Scientist: The target is a DUF3823 domain-containing protein from Bacteroides: MKLKYLFAMLLTLSMFSCEIDNFDAPSNQFNGRFTYNGESLQLRGTGGDGDNILYAIQKGSEYENSGTIPLYVNSDGEFNSLMYDGHYQIVLRQDRGPWVPMKDTIEVDIQGAQTLDIEVTPYYMLRNSSISFNNNVITVSTEVDQIVEDAEIDKLTLFVSSTMFVDNVAKIAEYSCSDAQVGTNEFSYDISDNAETNNAKFLYARVGLKAKASNDYIFSEVVQLR

The starting binder is a nanobody: EVQLLESGGGEVQPGGSLRLSCAASGFTFDDYFMSWYRQAPGKQREWVSTILFNGDANYAESVKGRFTISRDNAKNTLYLQMSSLRAEDTAVYYCATGDWGGFRFGNPDDVDYWGQGTLVTVKP

Here is the predicted structure of the unmutated complex.
Amino acid sequence: MKLKYLFAMLLTLSMFSCEIDNFDAPSNQFNGRFTYNGESLQLRGTGGDGDNILYAIQKGSEYENSGTIPLYVNSDGEFNSLMYDGHYQIVLRQDRGPWVPMKDTIEVDIQGAQTLDIEVTPYYMLRNSSISFNNNVITVSTEVDQIVEDAEIDKLTLFVSSTMFVDNVAKIAEYSCSDAQVGTNEFSYDISDNAETNNAKFLYARVGLKAKASNDYIFSEVVQLR
Amino acid sequence: EVQLLESGGGEVQPGGSLRLSCAASGFTFDDYFMSWYRQAPGKQREWVSTILFNGDANYAESVKGRFTISRDNAKNTLYLQMSSLRAEDTAVYYCATGDWGGFRFGNPDDVDYWGQGTLVTVKP
């Protein structure tokens, strides 16, 4: 529908009736982040249907049709949402996240602005990561910190994209470390033969680690390479 | 492939009890919400109860205090214990589940997988 027809339609309605008041939109800011021992986690951001890992379930009320309300989680492991007053269960999807599955739910009463940090136990953390780019060579240094004693590394991978939303899905190139280990990992990749990276005006990178027990990666912070 | 098979329906007197079961296969049962819905003749399918993966339960107001949902993750089985049954509880009862994301308890269009249903009849 073109904007001019929508505007004309609204004007027609106001000619025949009292003004419609709709100030009942949700107004409570509900924010938080995923943490381990108070440290933020770097994640694949969610934002689409079926992608989300974090949900709210409104408990009780005459609205029996309440269900899951997705909470979008960005690449910094943060969520920001507007919520009605109410009592909510906060729920993590059991088949997602680079952490030990958390079966407990978190009860929260939302009356005005609320902050909720969600403490998880990741299988690994990446520490002191460094990504540099010189002469078409990307050089990575990262310290793999094992948190869960019996965890096993599946992949340690450099992801490259033309946008800052780089992860294991949003990428134009990836390069896996052949001998990933707990502790210090250093590796380099010459990207001079990659047409997509050569054609991109800007390049961004992250290193990600996937444990064998997880379907998701934990990441380093995004770095702009050019 | 996901399969849901209900059993345990039948005829019962008012005030009586029934226990419904739903055997599930083809997915990682422990990771999913499981729900019961019901459909009375000539009516839309309505939500009855949902149980989370951790055993926390939610109920429609019309069944609170009379129905108990439970799950046995070792047997991949969902249960509905119904007591103090009334004529308005007469319906085909469906086991249901779905992928995460936007799942509304009272909205059957959000359900990805349905069982075939089991009939519960509460005699007048």
């Amino acid at each position: 529908m073109k904007l001019k027809y929508l505007f004309a339609m609204l004007l027609t309605l106001s000619m025949f009736s009292c003004e419609i008041d709709n100030f009942d939109a949700p107004s409570n800011q509900f924010n938080g982040r995923f943490t381990y021992n108070g440290e933020s986690l770097q994640l694949r951001g969610t934002g689409g249907d079926g992608d989300n890992i974090l949900y709210a379930i409104q408990k009780g009320s005459e609205y029996e049709n309440s269900g899951t309300i997705p909470l979008y989680v960005n690449s910094d492991g943060e969520f920001n949402s507007l919520m009605y007053d109410g009592h909510y269960q906060i729920v993590l999807r059991q088949d997602r996240g680079p952490w030990v599955p958390m079966k407990d739910t978190i009860e929260v009463d939302i009356q005005g602005a609320q902050t909720l940090d969600i403490e998880v136990t990741p299988y690994y953390m990446l520490r002191n990561s460094s990504i540099s780019f010189n002469n078409n060579v990307i050089t990575v240094s990262t310290e793999v910190d094992q948190i869960v004693e019996d965890a096993e590394i599946d992949k340690l991978t450099l992801f490259v994209s033309s946008t800052m939303f780089v992860d294991n899905v949003a990428k134009i190139a990836e390069y896996s470390c052949s001998d990933a280990q707990v502790g210090t990992n250093e590796f380099s990749y010459d990207i001079s033969d990659n047409a997509e990276t050569n054609n991109a005006k800007f390049l961004y990178a992250r290193v990600g680690l996937k444990a064998k027990a997880s379907n998701d990666y934990i990441f380093s912070e995004v770095v702009q390479l050019r | 492939e996901v399969q849901l098979l209900e059993s345990g329906g039948g005829e019962v007197q008012p005030g009586g009890s029934l226990r419904l079961s739903c055997a599930a296969s083809g997915f990682t049962f422990d990771d999913y919400f499981m729900s019961w819905y019901r459909q009375a003749p000539g009516k839309q399918r309505e939500w009855v109860s949902t149980i989370l993966f951790n055993g926390d339960a939610n109920y429609a107001e019309s069944v609170k205090g009379r129905f108990t949902i439970s799950r046995d993750n070792a047997k991949n089985t969902l249960y509905l214990q119904m007591s103090s049954l009334r004529a308005e509880d007469t319906a085909v009862y469906y086991c249901a589940t779905g992928d995460w994301g936007g799942f509304r308890f009272g909205n059957p269009d959000d359900v990805d997988y349905w069982g075939q249903g089991t009939l519960v009849t509460v005699k007048p």

Where do they meet?

Colleague: On target strands carrying Tyr55, Ile57, Thr68 and Val91, and loops carrying Gln94 and Lys103. The binder's Phe53 in CDR2 and Trp100 and Phe105 in CDR3 supply much of the packing. Numbering runs sequentially along each chain, not by an antibody scheme. All structures and binding outcomes here are computed, with nothing measured experimentally.

Scientist: The first candidate is G101L+F105D. The binder's Gly101 backbone hydrogen-bonds to target Tyr55, and its Phe105 rests on target Ile57 and Gly67. What happens?

Colleague: Predicted binding is weaker, and no reliable pose emerges. Leucine may crowd the loop, or aspartate may suit the nonpolar Ile57 poorly, but the effects can't be separated.

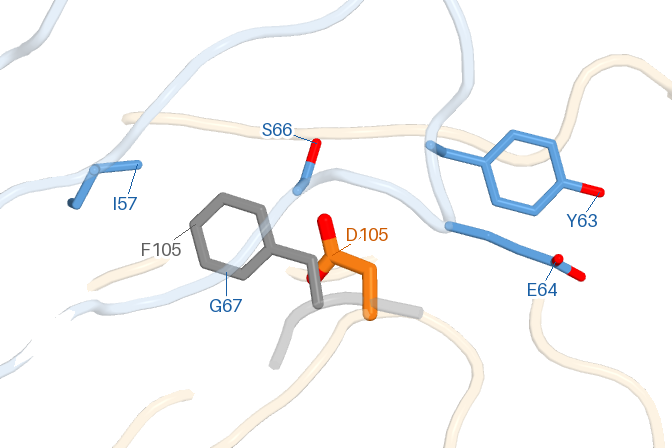
F105D near target Ile57 and Gly67, with the old side chain gray, the new one orange and target residues blue. These views use one predicted model apiece and draw its polar contacts as dashes; the text follows the consensus of the predictions, so the two can differ.

Scientist: What about D30L? Binder Asp30, in CDR1, only grazes target Lys103.

Colleague: It is predicted to bind more weakly, and its placement is uncertain. Even a loose attraction between opposite charges may be worth keeping.

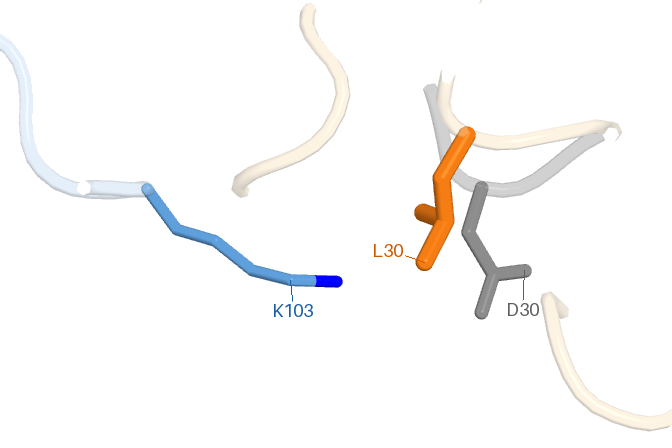
D30L beside target Lys103, with the variant overlaid on the earlier pose.

Scientist: And F33W+F105Y? Binder Phe33, in CDR1, lies against target Thr68, and binder Phe105 against target Ile57 and Gly67.

Colleague: That is a poorer predicted binder, so the starting design remains the baseline. Without a dependable pose, I can only suggest that the larger ring or the added hydroxyl fits badly.

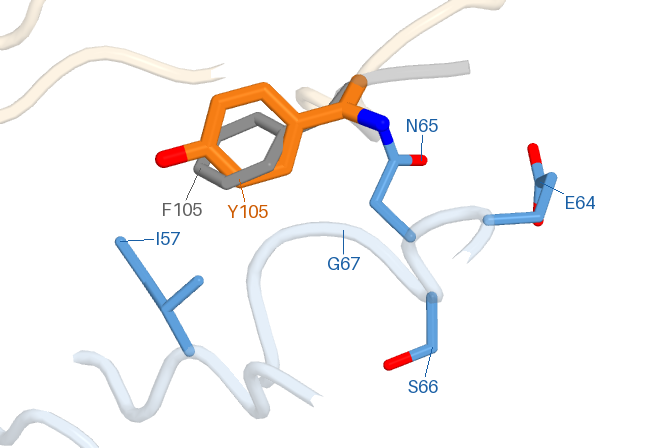
F105Y with target Ile57, Glu64 and Gly67.

Scientist: D31Y changes a CDR1 aspartate that touches target Gln94. How does it fare?

Colleague: It is predicted to bind more tightly and becomes the baseline. The tyrosine covers both Gln94 and Asp95 of the target. Its ring probably offers this loop more surface, and removing a negative charge near Asp95 may help too.

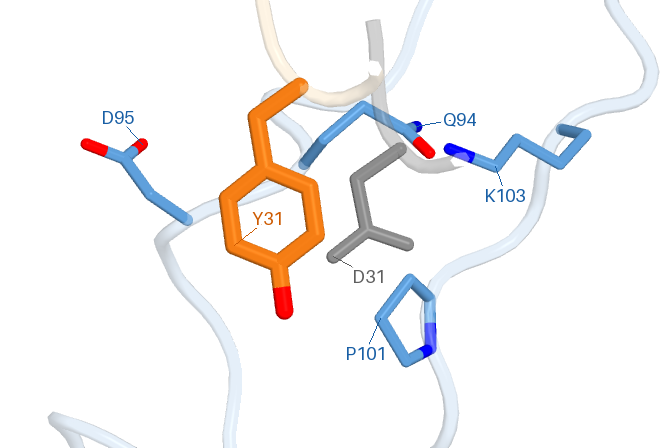
D31Y with target Gln94, Asp95 and Pro101.

Scientist: What does G101P do? In this baseline, binder Gly101 just brushes target Tyr55 and Thr68.

Colleague: Predicted binding is about the same, so the edit isn't kept. Proline makes only marginal contact with target Tyr55 and Arg93. Binder Arg104 replaces Phe105 against target Gly67, and binder Phe33 leaves target Thr68. CDR3 seems to tolerate the stiffer residue without profiting.

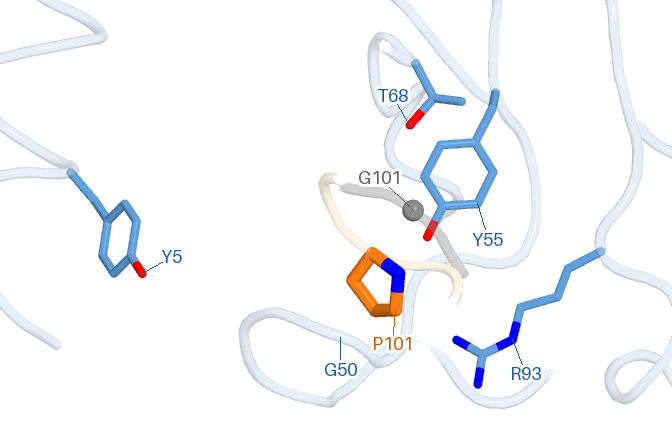
G101P with target Tyr55, Thr68 and Arg93.

Scientist: Now F53Y+N58Y+G101P. In CDR2, Phe53 sits against target Val91, Gln94 and Lys103, while Asn58 hydrogen-bonds to target Lys59. Binder Gly101 has those same faint contacts.

Colleague: Predicted binding is stronger, and all three edits carry forward. Binder Tyr53 keeps the ring's contacts, reaches target Thr105 and hydrogen-bonds to the backbone of target Leu92. Binder Tyr58 lies against target Ile57, Lys59 and Glu64 and hydrogen-bonds to Gln89. The proline meets target Asp49, Gly50 and Tyr55. Since proline alone is neutral, the tyrosines' mix of packing and hydrogen bonding is the likelier cause, though neither is isolated.

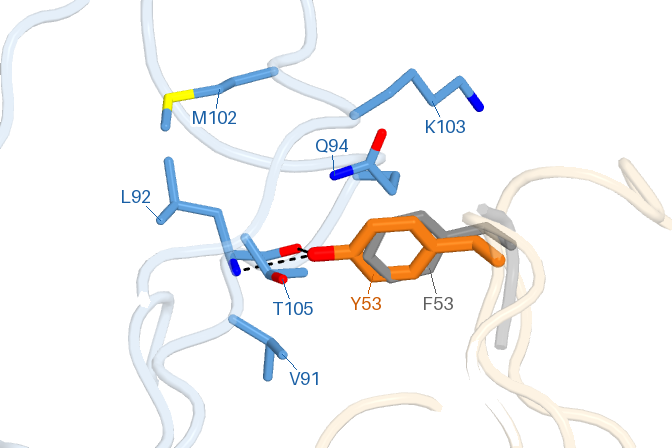
F53Y with target Val91, Leu92, Gln94 and Lys103.

Scientist: How about D30F? Binder Asp30 now forms a salt bridge and a backbone hydrogen bond with target Lys103.

Colleague: This candidate is predicted to bind far worse, with no trustworthy pose. Phenylalanine cannot form that salt bridge. Together with the leucine result, this suggests the position needs charge more than nonpolar bulk.

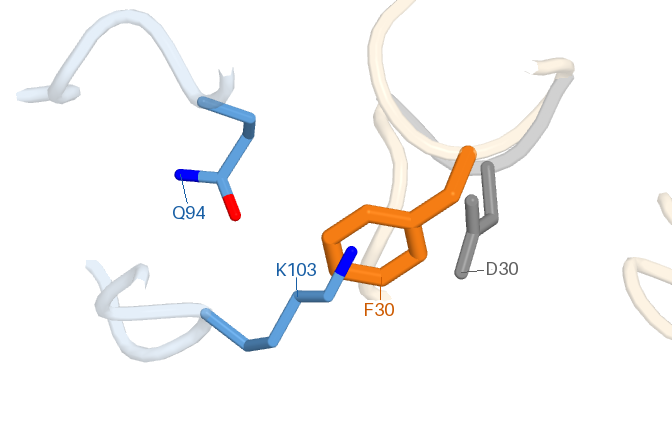
D30F near target Gln94 and Lys103, with the variant overlaid on the earlier pose.

Scientist: Consider Y59P+V111R. Tyr59 in CDR2 skims target Glu64, and Val111 in CDR3 has no lasting contact with the target.

Colleague: It is predicted to bind far more tightly and is the new baseline. Neither new residue touches the target consistently, so their contacts don't explain the gain. Elsewhere, binder Tyr31 reaches target Pro101, framework Trp47 meets target Tyr63, and binder Tyr53 hydrogen-bonds to target Gln94 while leaving Thr105. Binder Trp100 loses a backbone hydrogen bond to target Arg93. Either edit, or both, may alter how the loops sit.

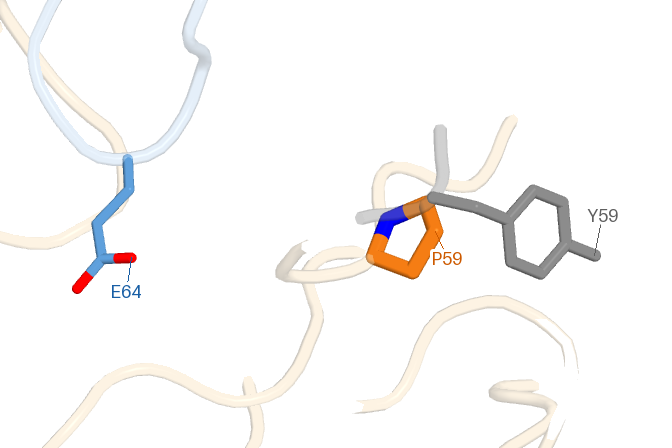
Y59P beside target Glu64.

Scientist: What of Y31N+Y58M? Binder Tyr31 covers target Gln94, Asp95 and Pro101. Binder Tyr58 touches target Ile57 and Tyr63 and hydrogen-bonds to Lys59 and Gln89.

Colleague: Predicted binding is much weaker. The asparagine retains only target Gln94, while methionine preserves the packing but neither hydrogen bond. The salt bridge from binder Asp30 also disappears. Both lost surface and lost polar contacts could contribute.

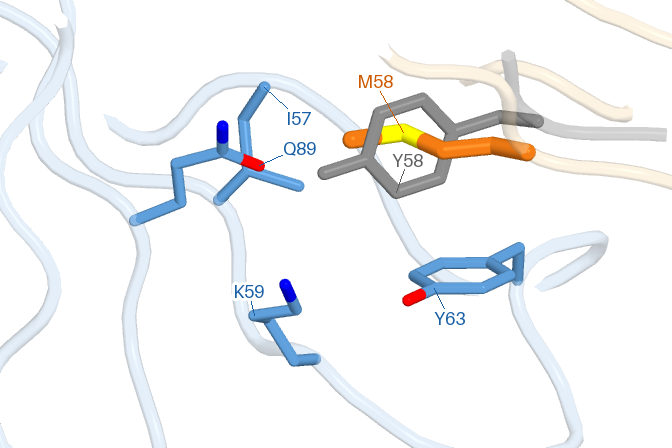
Y58M with target Ile57, Lys59, Tyr63 and Gln89.

Scientist: Y31I+Y58L+W100L replaces the same two tyrosines and binder Trp100, which contacts target Asn52, Tyr55, Thr68, Pro70 and Arg93. What follows?

Colleague: A far poorer predicted binder. Its Ile31 keeps target Gln94 and Asp95, its Leu58 keeps only target Ile57, and its Leu100 touches just target Gly50. The backbone hydrogen bond between binder Phe103 and target Thr68 goes too. Aliphatic side chains apparently can't replace these broad rings all at once.

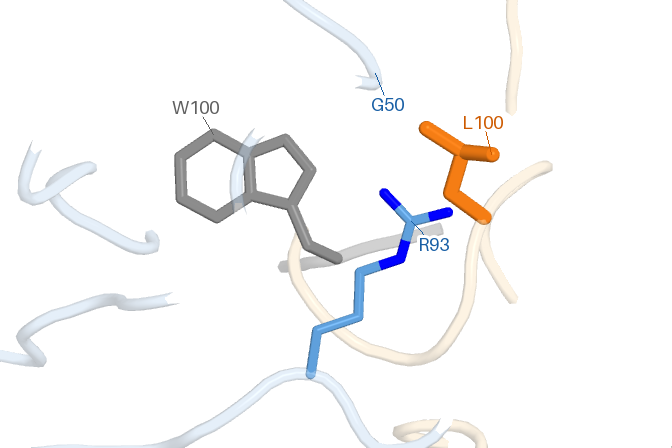
W100L near target Gly50 and Arg93, with the old binder overlaid on the new pose.

Scientist: And Y53Q+W100H? Besides that tryptophan, it changes binder Tyr53, which rests on target Val91, Gln94 and Lys103 and hydrogen-bonds to Leu92 and Gln94.

Colleague: It is predicted to bind much more weakly. The glutamine packs only against target Gln94, and the histidine scarcely reaches target Tyr55. Binder Trp47 and Tyr58 also leave target Tyr63. The smaller, more polar pair probably underfills the site, though each edit's share is unknown.

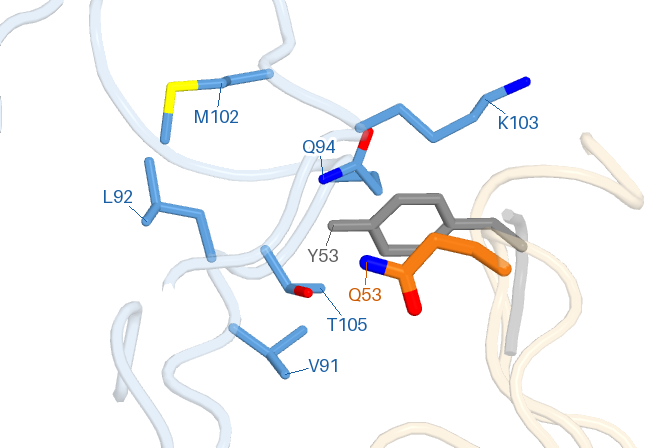
Y53Q with target Val91, Leu92, Gln94 and Lys103.

Scientist: Take Y31I+Y53Q+Y58M. Binder Tyr31 and Tyr53 both contact the target's Gln94 loop, and binder Tyr58 the patch around target Ile57.

Colleague: Predicted binding is far weaker, even with binder Trp100 retained. Isoleucine still touches target Gln94 and Asp95, glutamine Gln94, and methionine Ile57 and Tyr63. However, the tyrosines' hydrogen bonds vanish, as does the salt bridge from binder Asp30. Partial packing seems insufficient.

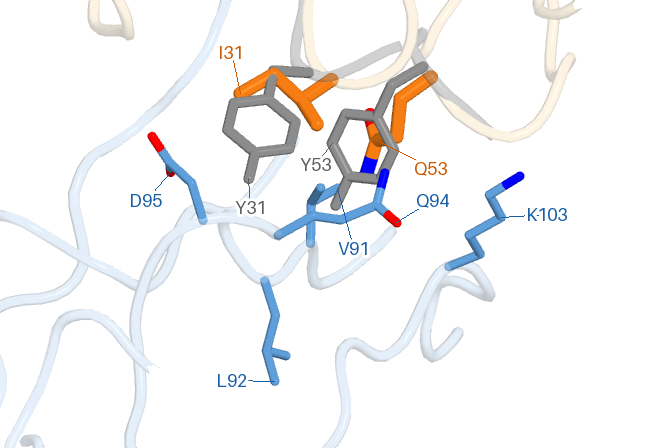
Y53Q and Y31I near target Val91, Gln94 and Asp95, with the old binder overlaid on the new pose.

Scientist: What about Y31D alone, restoring aspartate where the binder's ring covers target Gln94, Asp95 and Pro101?

Colleague: It is predicted to bind worse. The aspartate keeps target Gln94 and forms a salt bridge with Lys103, but binder Asp30 loses its own. The bridge seems merely to change hands while packing is lost, which agrees with the earlier gain from D31Y.

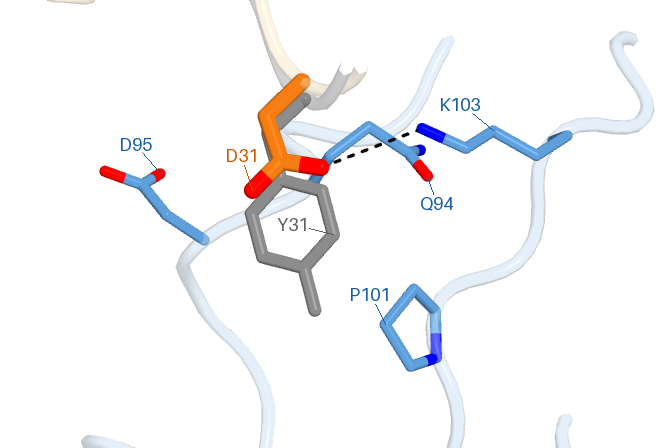
Y31D with target Gln94, Asp95, Pro101 and Lys103.

Scientist: And Y31D+P101G, replacing that ring along with the binder proline that lies against target Tyr55?

Colleague: Predicted binding is weaker than the baseline's. Binder Asp31 again takes the salt bridge from Asp30. The glycine backbone hydrogen-bonds to target Thr68, and binder Phe105 leaves target Tyr63. Losing the tyrosine could account for the result, so the proline's value stays unclear.

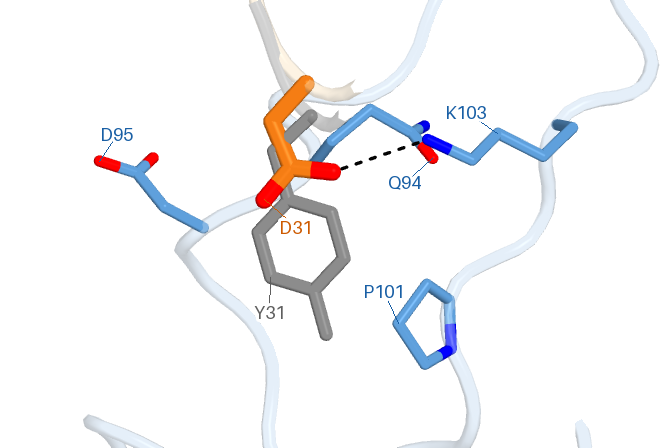
Y31D in this candidate, beside target Gln94, Asp95, Pro101 and Lys103.

Scientist: Which design is best overall?

Colleague: The one carrying D31Y+F53Y+N58Y+Y59P+G101P+V111R. It is predicted to bind far more tightly than the start, with a confidently modelled interface: EVQLLESGGGEVQPGGSLRLSCAASGFTFDYYFMSWYRQAPGKQREWVSTILYNGDAYPAESVKGRFTISRDNAKNTLYLQMSSLRAEDTAVYYCATGDWPGFRFGNPDDRDYWGQGTLVTVKP

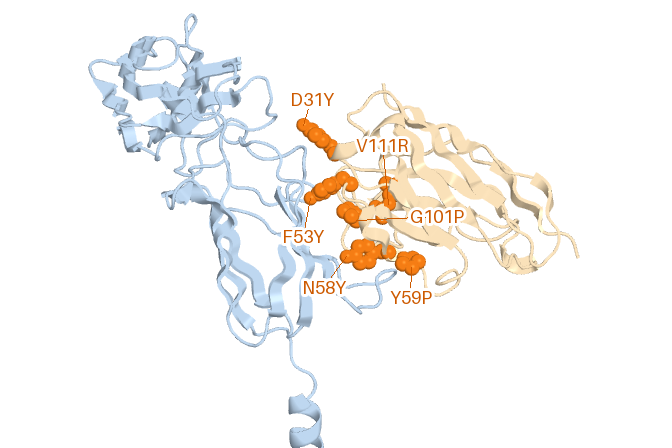
The whole final complex, with the target pale blue, the binder pale orange and side chains that differ from the start as orange spheres.

Scientist: So what does this target want from a binder?

Colleague: The predictions favor broad aromatic side chains backed by polar contacts. On the binder, that means tyrosine at 31 over target Gln94 and Asp95, tyrosine at 53 reaching the target Leu92 backbone, tyrosine at 58 bonding to target Lys59 and Gln89, and tryptophan at 100 against target Tyr55 and Arg93. Of these, only position 31 is tested alone.

They also favor binder Asp30 opposite target Lys103, binder Phe105 on target Ile57, and the binder's Pro59 and Arg111 as a pair, probably for indirect reasons. They argue against nonpolar residues at binder position 30, aspartate at 31, and trading the interface rings for smaller side chains, whether polar or aliphatic.